# A nanobody against a helix-turn-helix protein

The target is a DNA-binding helix-turn-helix protein from the Terrabacteria group. Its binding site has two parts: a helical surface that mixes hydrophobic and charged side chains, and a strand near the C-terminus whose edge is open to backbone pairing.

Target sequence: MDDLDRYIAEQMKDPAFREEHERTRLEFALTELLITARMEQDLTQKELAEKSGVRQSNISRIEKGQAVPSLVTLDKIAKALGKEVQVSFV

Starting nanobody sequence: QVQLVESGGGLVQAGGTLKLSCAASGSTSSIISMAWYRQAPGKQRELVASIIEDIIIVYADSVKGRFTISKDNAENTLYLRMNSLKPEDTAVYYCKALLLVRLRTYDYWGQGTQVTVSS

In silico complex, binder last:
Amino acid sequence: MDDLDRYIAEQMKDPAFREEHERTRLEFALTELLITARMEQDLTQKELAEKSGVRQSNISRIEKGQAVPSLVTLDKIAKALGKEVQVSFV
Amino acid sequence: QVQLVESGGGLVQAGGTLKLSCAASGSTSSIISMAWYRQAPGKQRELVASIIEDIIIVYADSVKGRFTISKDNAENTLYLRMNSLKPEDTAVYYCKALLLVRLRTYDYWGQGTQVTVSS
């Protein structure tokens, strides 16, 4: 068993840790997707800002995990990257 | 901690249909997104479609309207239904899982499955 797996299993026994972990999952996945998609196209944050109409400072904060994008902001960024975002509740 | 096994690739004629599968096993509760990427010979690997926390789906514009990503949570299996296939879709298709563990993200990749679309 990996030490990290053991650590997570122990922390998940704590309801406060479990709630925080689940609350941040979407945020981390979106952040990773945005960074990866921008780098796929060899774009700087400045170039992405120019293409998307989103302020560079906002892109920087999102990629650093310091801000969560609104749906409008996510849509603008995705379109600039040649991507389409769809939302569904399952 | 996660193993991904792709299947469903093959040779099809243009206009045809294929369904790719990616079975995930291991620490699957830590998966926060799954995606299909593809890499054609001499080209950079590119995102095809991604599903994030079963809520947000992202498609590359080049496959929008033709490809559908979906996930069976009971079987931890990711699917890609590919309709109206074009020769330009010829590539090795890779399944990717992004895990979140102790506020860090980790990528896991499958071995890839070949899709070849003849004209």

Numbering runs sequentially along each chain, with no antibody scheme applied. Every structure and every change in binding described here is predicted, and none is measured.

In the starting design, binder residues Ile55, Ile57 and Tyr59 of CDR2 pair backbone to backbone with target Ser88, Gln86 and Glu84. All three CDRs meet the target helix that carries Arg25, Phe28 and Glu32. Each candidate is made from the best design so far, called the parent sequence, and compared with it.

## The paired strand and the neighboring helix

The mutation I57F is computed to be favorable. Binder Ile57 contributes a backbone hydrogen bond with target Gln86, and Phe57 keeps that bond while resting against target Ser88. The broader ring probably covers more of the strand without disturbing the pairing. Elsewhere, binder Ile52 gains contact with target Ala29, and binder Val58 leaves target Leu33. I57F is carried forward.

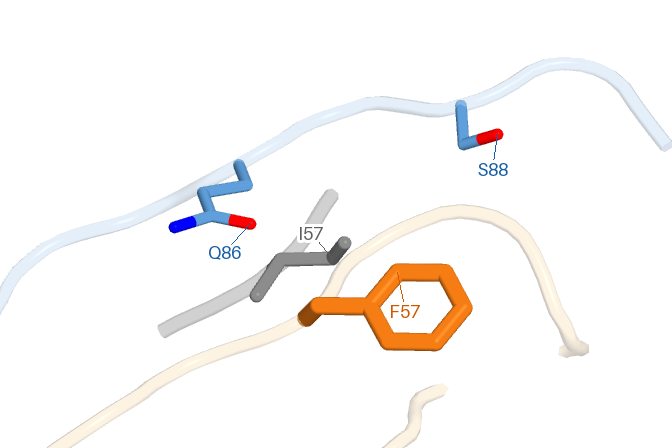
I57F beside target Gln86 and Ser88, with the old side chain in gray, the new one in orange and target residues in blue. Throughout, dashed lines are the polar contacts of just the one model drawn; the description keeps to bonds found in a majority of the models.

D54G+L100W+T105M is computed to be strongly unfavorable. Binder position 54 only grazes the target before and after. In CDR3, Trp100 keeps leucine's contacts with target Arg25 and Phe28 and adds a hydrogen bond to His21, while binder Met105 reaches target Glu32 as well as Phe28. In CDR1, however, Ser29 loses its backbone hydrogen bond to target Arg25, and Ile32 separates from target Phe28. Extra bulk in CDR3 may displace the neighboring loop, though no single mutation can be blamed.

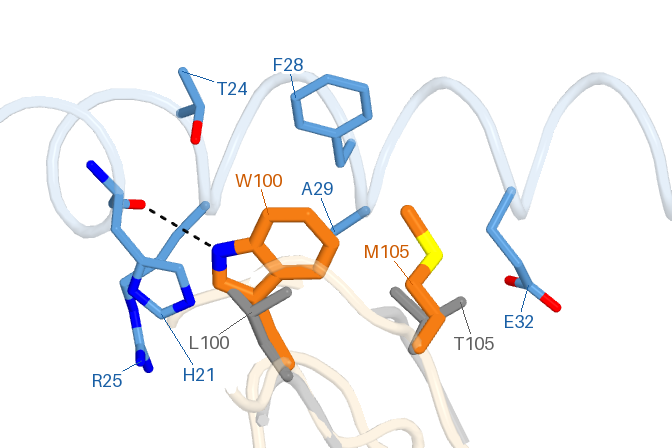
L100W and T105M near target His21, Arg25, Phe28 and Glu32, with the old binder laid onto the new pose.

For I56N+L98K+L103F, the change is computed to be highly unfavorable. In the parent sequence, binder Ile56 in CDR2 lies against target Leu30, and Leu98 and Leu103 in CDR3 lie against target Glu32 and Phe28, respectively. The candidate cannot be placed reliably on the target, so its contacts are unknown. Trading hydrophobic side chains for polar or charged ones is a plausible cause.

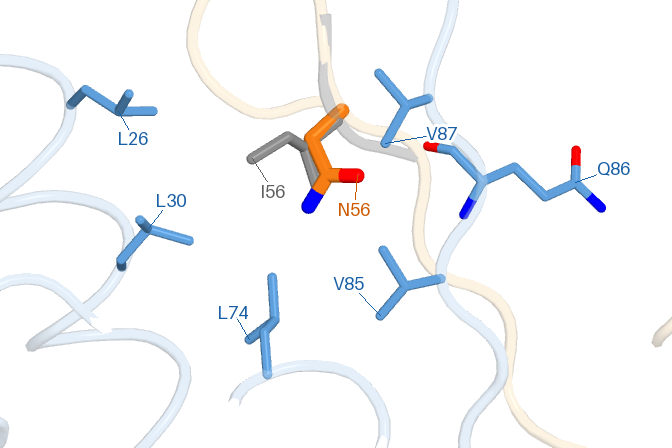
I56N near target Leu26, Leu30, Leu74 and Val87, with the candidate laid onto the parent's pose.

On its own, I56R is computed to be strongly unfavorable. No dependable complex emerges once the binder isoleucine that touches target Leu30 is replaced. Target Leu26, Leu74, Val85 and Val87 lie nearby, so a long, charged arginine would presumably be crowded and poorly solvated. A need for a nonpolar residue here would also fit the candidate containing I56N.

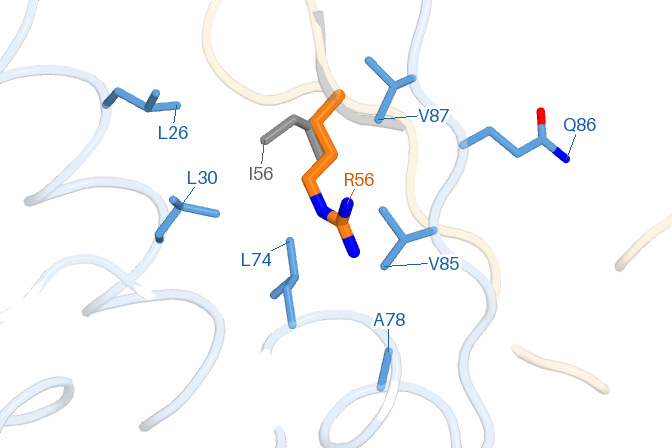
I56R among target Leu26, Leu30, Leu74, Val85 and Val87, with the candidate laid onto the parent's pose.

## The loops around target Arg25, Phe28 and Glu32

The candidate I31G+L100V+D107E is computed to be very unfavorable. In the parent sequence, the backbone of CDR1 Ile31 hydrogen-bonds to target Arg25, binder Leu100 covers target Arg25 and Phe28, and CDR3 Asp107 sits near the like charge of target Glu32. The new binding geometry is uncertain. Glycine may loosen CDR1 and valine has less reach than leucine, while glutamate retains the negative charge.

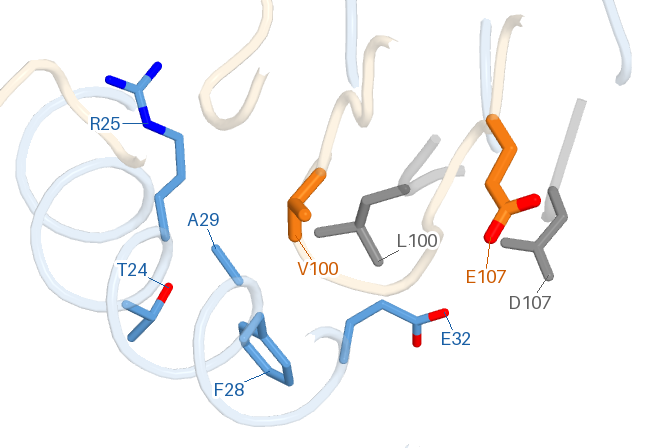
L100V and D107E with target Arg25, Phe28 and Glu32.

Together, S29P+Y59K+L100Q are computed to be unfavorable by a large margin. Binder Ser29 hydrogen-bonds to target Asp5 and, through its backbone, to Arg25, whereas proline makes neither bond. Binder Lys59 still pairs with target Glu84 but lacks tyrosine's packing against Gln86. Binder Gln100 stays on target Phe28 and exchanges packing on Arg25 for a hydrogen bond to Thr24. Gains elsewhere, including a hydrogen bond from binder Arg102 to target Tyr7, apparently cannot offset losses at both helix and strand.

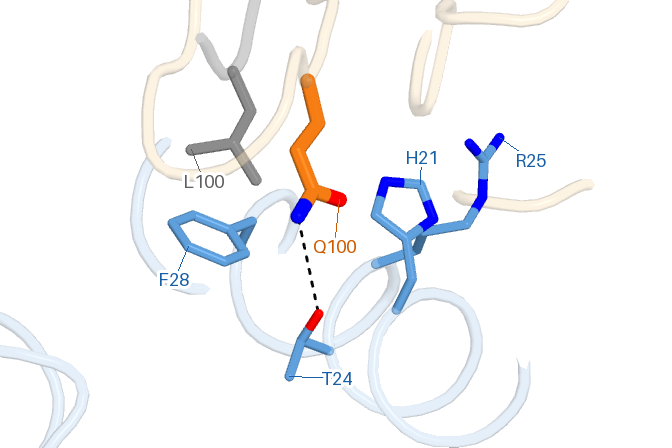
L100Q with target His21, Thr24, Arg25 and Phe28.

S30D is computed to be roughly neutral. Ser30 in CDR1 only brushes target Leu4 and Arg25, and aspartate likewise only brushes Arg25. No salt bridge forms, which suggests that an opposite charge needs suitable geometry to help. Some added CDR2 packing on target Leu26 and Leu33 brings no clear benefit, and the parent sequence keeps Ser30.

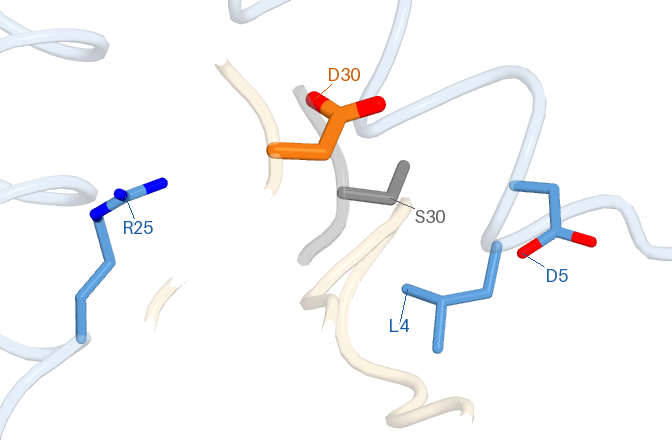
S30D with target Leu4, Asp5 and Arg25.

At the base of CDR3, K96Y is computed to be unfavorable. Binder Lys96 forms a salt bridge with target Glu32, which tyrosine scarcely reaches. The likely cost is leaving that acidic side chain without its positive partner.

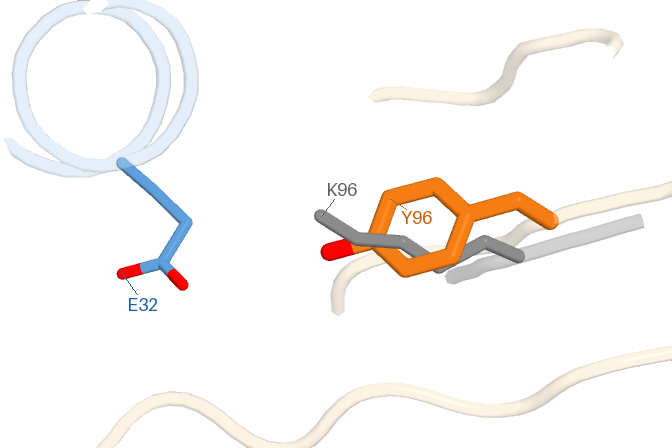
K96Y beside target Glu32.

I31V+L103F+T105R is computed to be strongly unfavorable. The parent sequence holds target Arg25 through the backbone of binder Ile31, and target Phe28 through binder Leu103 and Thr105. With no trustworthy model of the new complex, contacts cannot explain the result or separate the mutations.

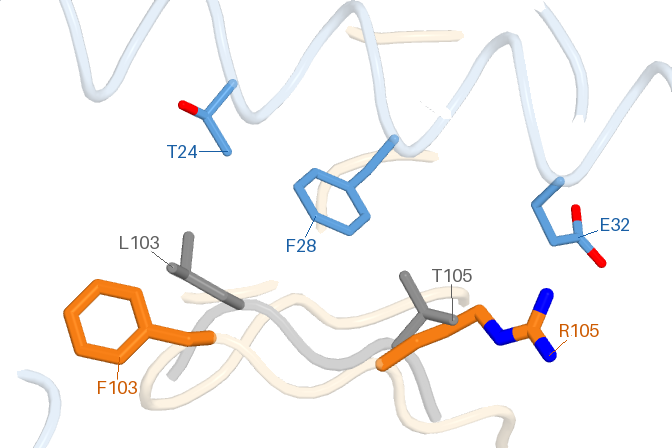
T105R and L103F near target Thr24, Phe28 and Glu32, with the candidate laid onto the parent's pose.

The combination I32H+I52P+L103M is computed to be highly unfavorable. All three original binder residues touch the helix: Ile32 at target Arg25, Phe28 and Ala29, Ile52 at target Ala29 and Leu33, and Leu103 at target Phe28. The candidate finds no well-defined position. Histidine may be too polar for its surroundings, and proline may distort the start of CDR2, but neither is tested alone.

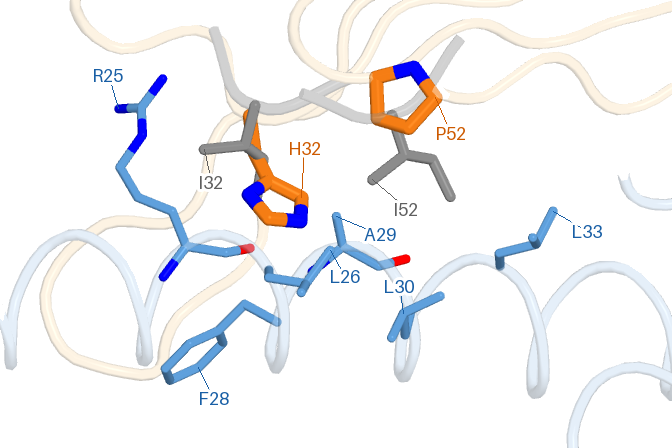
I32H and I52P near target Arg25, Phe28, Ala29 and Leu33, with the candidate laid onto the parent's pose.

## CDR2 and CDR3 on the helical surface

E53S is computed to be unfavorable. Glu53 in CDR2 both lies along target Arg25 and forms a salt bridge with it. The short, neutral serine does neither and makes only glancing contact with target Leu26. Binder Leu103 also slips off target Phe28. Lost charge, lost packing or both could account for the result.

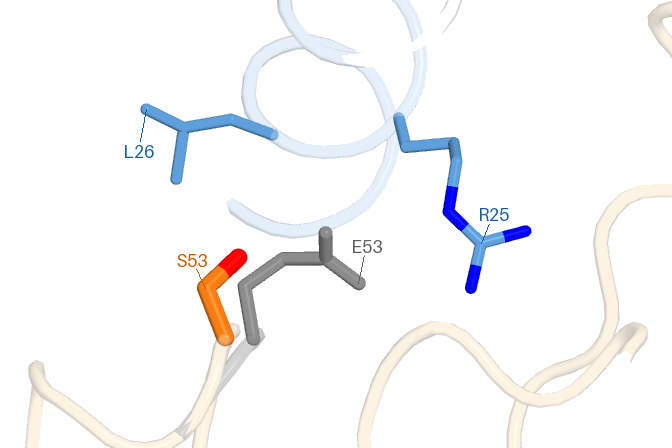
E53S with target Arg25 and Leu26.

With V58K+K96H+L103W, the outcome is computed to be very unfavorable. In the parent sequence, binder Val58 touches target Lys83, binder Lys96 pairs with target Glu32, and binder Leu103 touches target Phe28. The new arrangement is too uncertain to read. Lysine at 58 could repel target Lys83, and a mostly neutral histidine would probably give up the salt bridge, as tyrosine does. The effect of tryptophan cannot be separated from these.

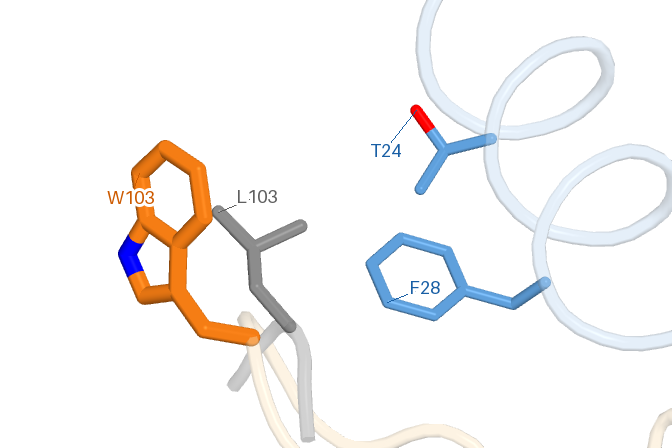
L103W near target Thr24 and Phe28, with the candidate laid onto the parent's pose.

The mutation E53Q is computed to be unfavorable. Binder Gln53 still packs against target Arg25 and also touches Leu26, but a hydrogen bond replaces the salt bridge, and binder Ser29 loses its backbone bond to target Arg25. Glutamine is close to glutamate in size, so this result and E53S together suggest that the negative charge is what matters.

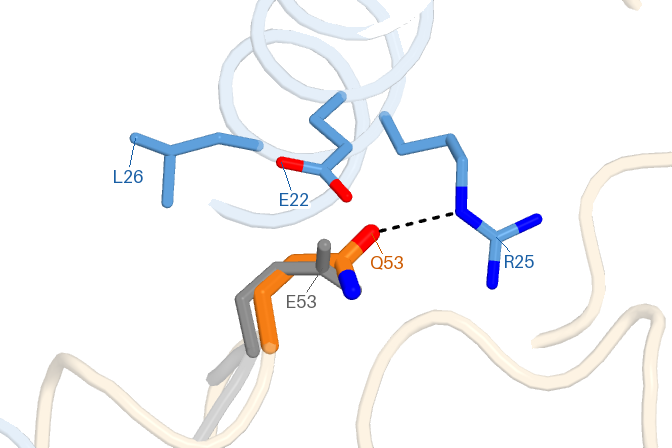
E53Q with target Glu22, Arg25 and Leu26.

I52Q+R102L+L103Y is computed to be favorable. Binder Gln52 keeps contact with target Ala29 but gives up Leu33. In CDR3, Arg102 has no stable partner, whereas Leu102 settles against target Ile8 and Ala9. Binder Tyr103 keeps leucine's contact with target Phe28, extends to Ile8, Phe17 and His21, and hydrogen-bonds with His21. Binder Glu53, Ile56 and Leu100 also gain packing on target Leu26, Val87 and His21, respectively.

The CDR3 tip seems to fill a largely hydrophobic patch that was previously little used, although the share of each mutation is unknown. All three join I57F in the parent sequence.

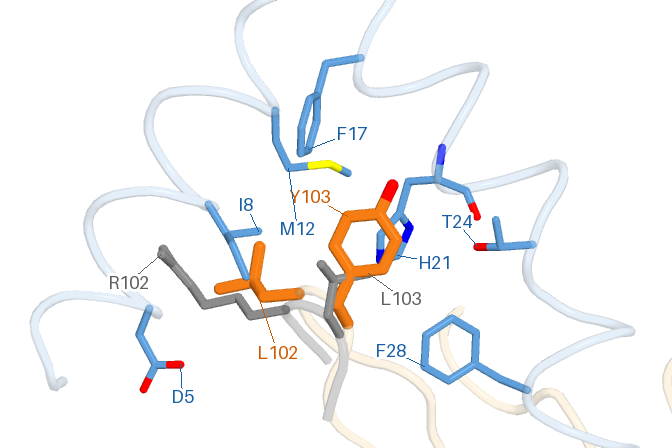
L103Y and R102L near target Ile8, Phe17, His21 and Phe28, with the old binder laid onto the new pose.

## The CDR3 tip and the strand edge

As a set, I55L+Y103W+T105A is computed to be favorable. Binder Leu55 preserves the backbone pairing with target Ser88 and adds packing against Val87 and Phe89. Binder Trp103 retains tyrosine's packing partners and its own backbone bond to target His21. It loses the bond to the His21 backbone, but reaches target Glu20 and hydrogen-bonds to Thr24. Binder Ala105 still touches target Glu32, without threonine's hydrogen bond to it or contact with Phe28. The backbone of binder Leu102 also gains a bond to target His21.

Better nonpolar coverage at both ends of the site may outweigh the losses, though the mutations are not tested separately. All three are carried forward.

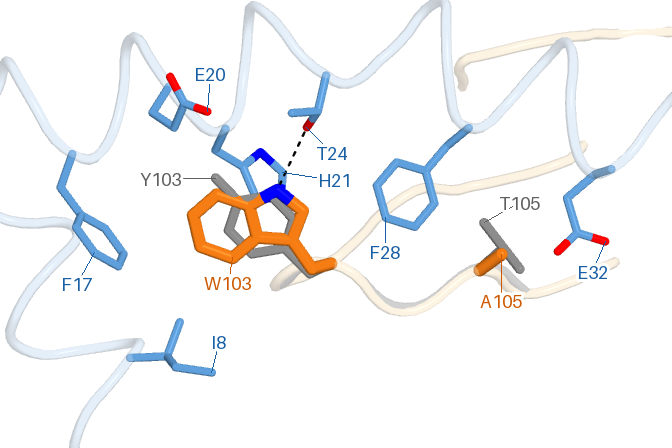
Y103W and T105A with target Ile8, Phe17, Glu20, His21, Thr24, Phe28 and Glu32.

Y59T is computed to be strongly unfavorable. Binder Thr59 maintains the backbone bond with target Glu84 but loses tyrosine's packing against Gln86, and the distant binder Trp103 loses contact with target Ile8. Threonine generally suits strands, so the missing ring is the likelier explanation.

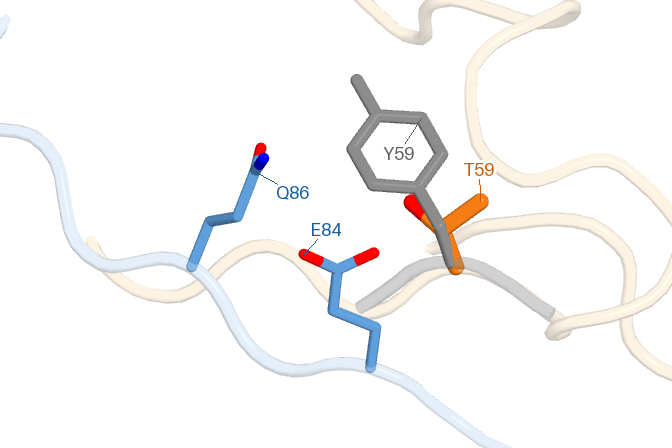
Y59T with target Glu84 and Gln86.

At the same position, Y59K is computed to be highly unfavorable. Whereas binder Tyr59 pairs with target Glu84 and covers Gln86, this candidate yields no reliable bound structure. The chance of a charge pair with Glu84 apparently does not make up for the ring, in agreement with Y59T and the earlier combination containing Y59K. Tyr59 stays.

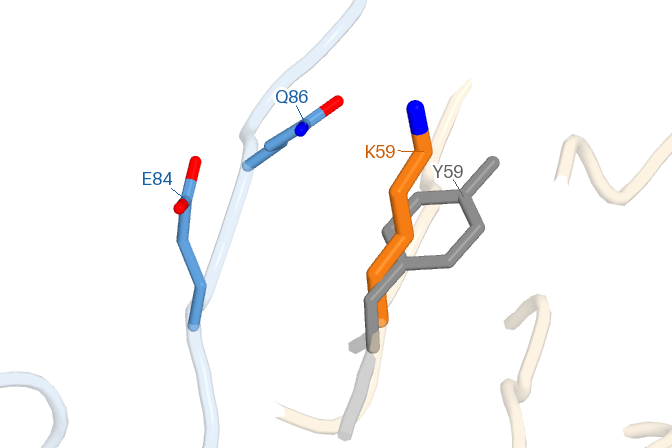
Y59K near target Glu84 and Gln86, with the candidate laid onto the parent's pose.

## The whole interface

The best design carries I52Q+I55L+I57F+R102L+L103W+T105A. It is computed to be far more favorable than the starting nanobody, and its interface is predicted with confidence.

Final sequence: QVQLVESGGGLVQAGGTLKLSCAASGSTSSIISMAWYRQAPGKQRELVASIQEDLIFVYADSVKGRFTISKDNAENTLYLRMNSLKPEDTAVYYCKALLLVLWRAYDYWGQGTQVTVSS

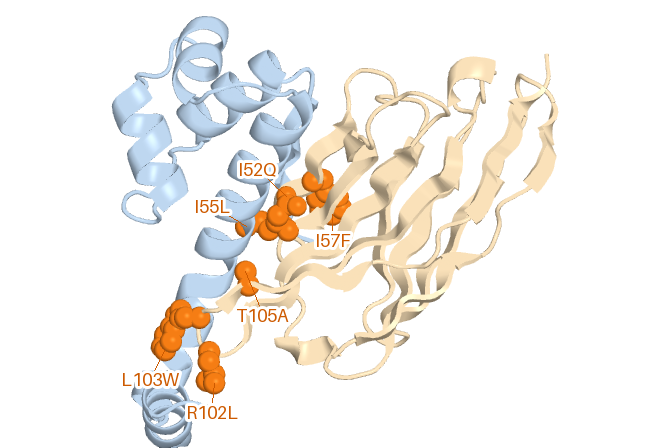
The final complex, with the target in pale blue, the binder in pale orange and side chains that differ from the start as orange spheres.

Along the target strand, the predictions favor backbone pairing supported by hydrophobic and aromatic side chains. Single mutations give the clearest evidence for binder Phe57 over target Ser88, binder Tyr59 over target Gln86, and nonpolar binder Ile56 against target Leu30. Binder Leu55 extends this surface, though its support comes from a combination.

On the helices, the predictions favor matched charges, with binder Glu53 for target Arg25 and binder Lys96 for target Glu32. They also favor keeping the CDR1 backbone bonds to target Arg25 and the aliphatic packing of binder Ile32 and Leu100. The combined mutations point to a hydrophobic CDR3 tip, with Leu102 and a large aromatic at 103 covering target Ile8, Phe17, His21 and Phe28.

In the binder, the predictions argue against a charged or polar residue at 56, removing the ring at 59, neutralizing 53 or 96, and adding contacts at the expense of CDR1's hold on the helix.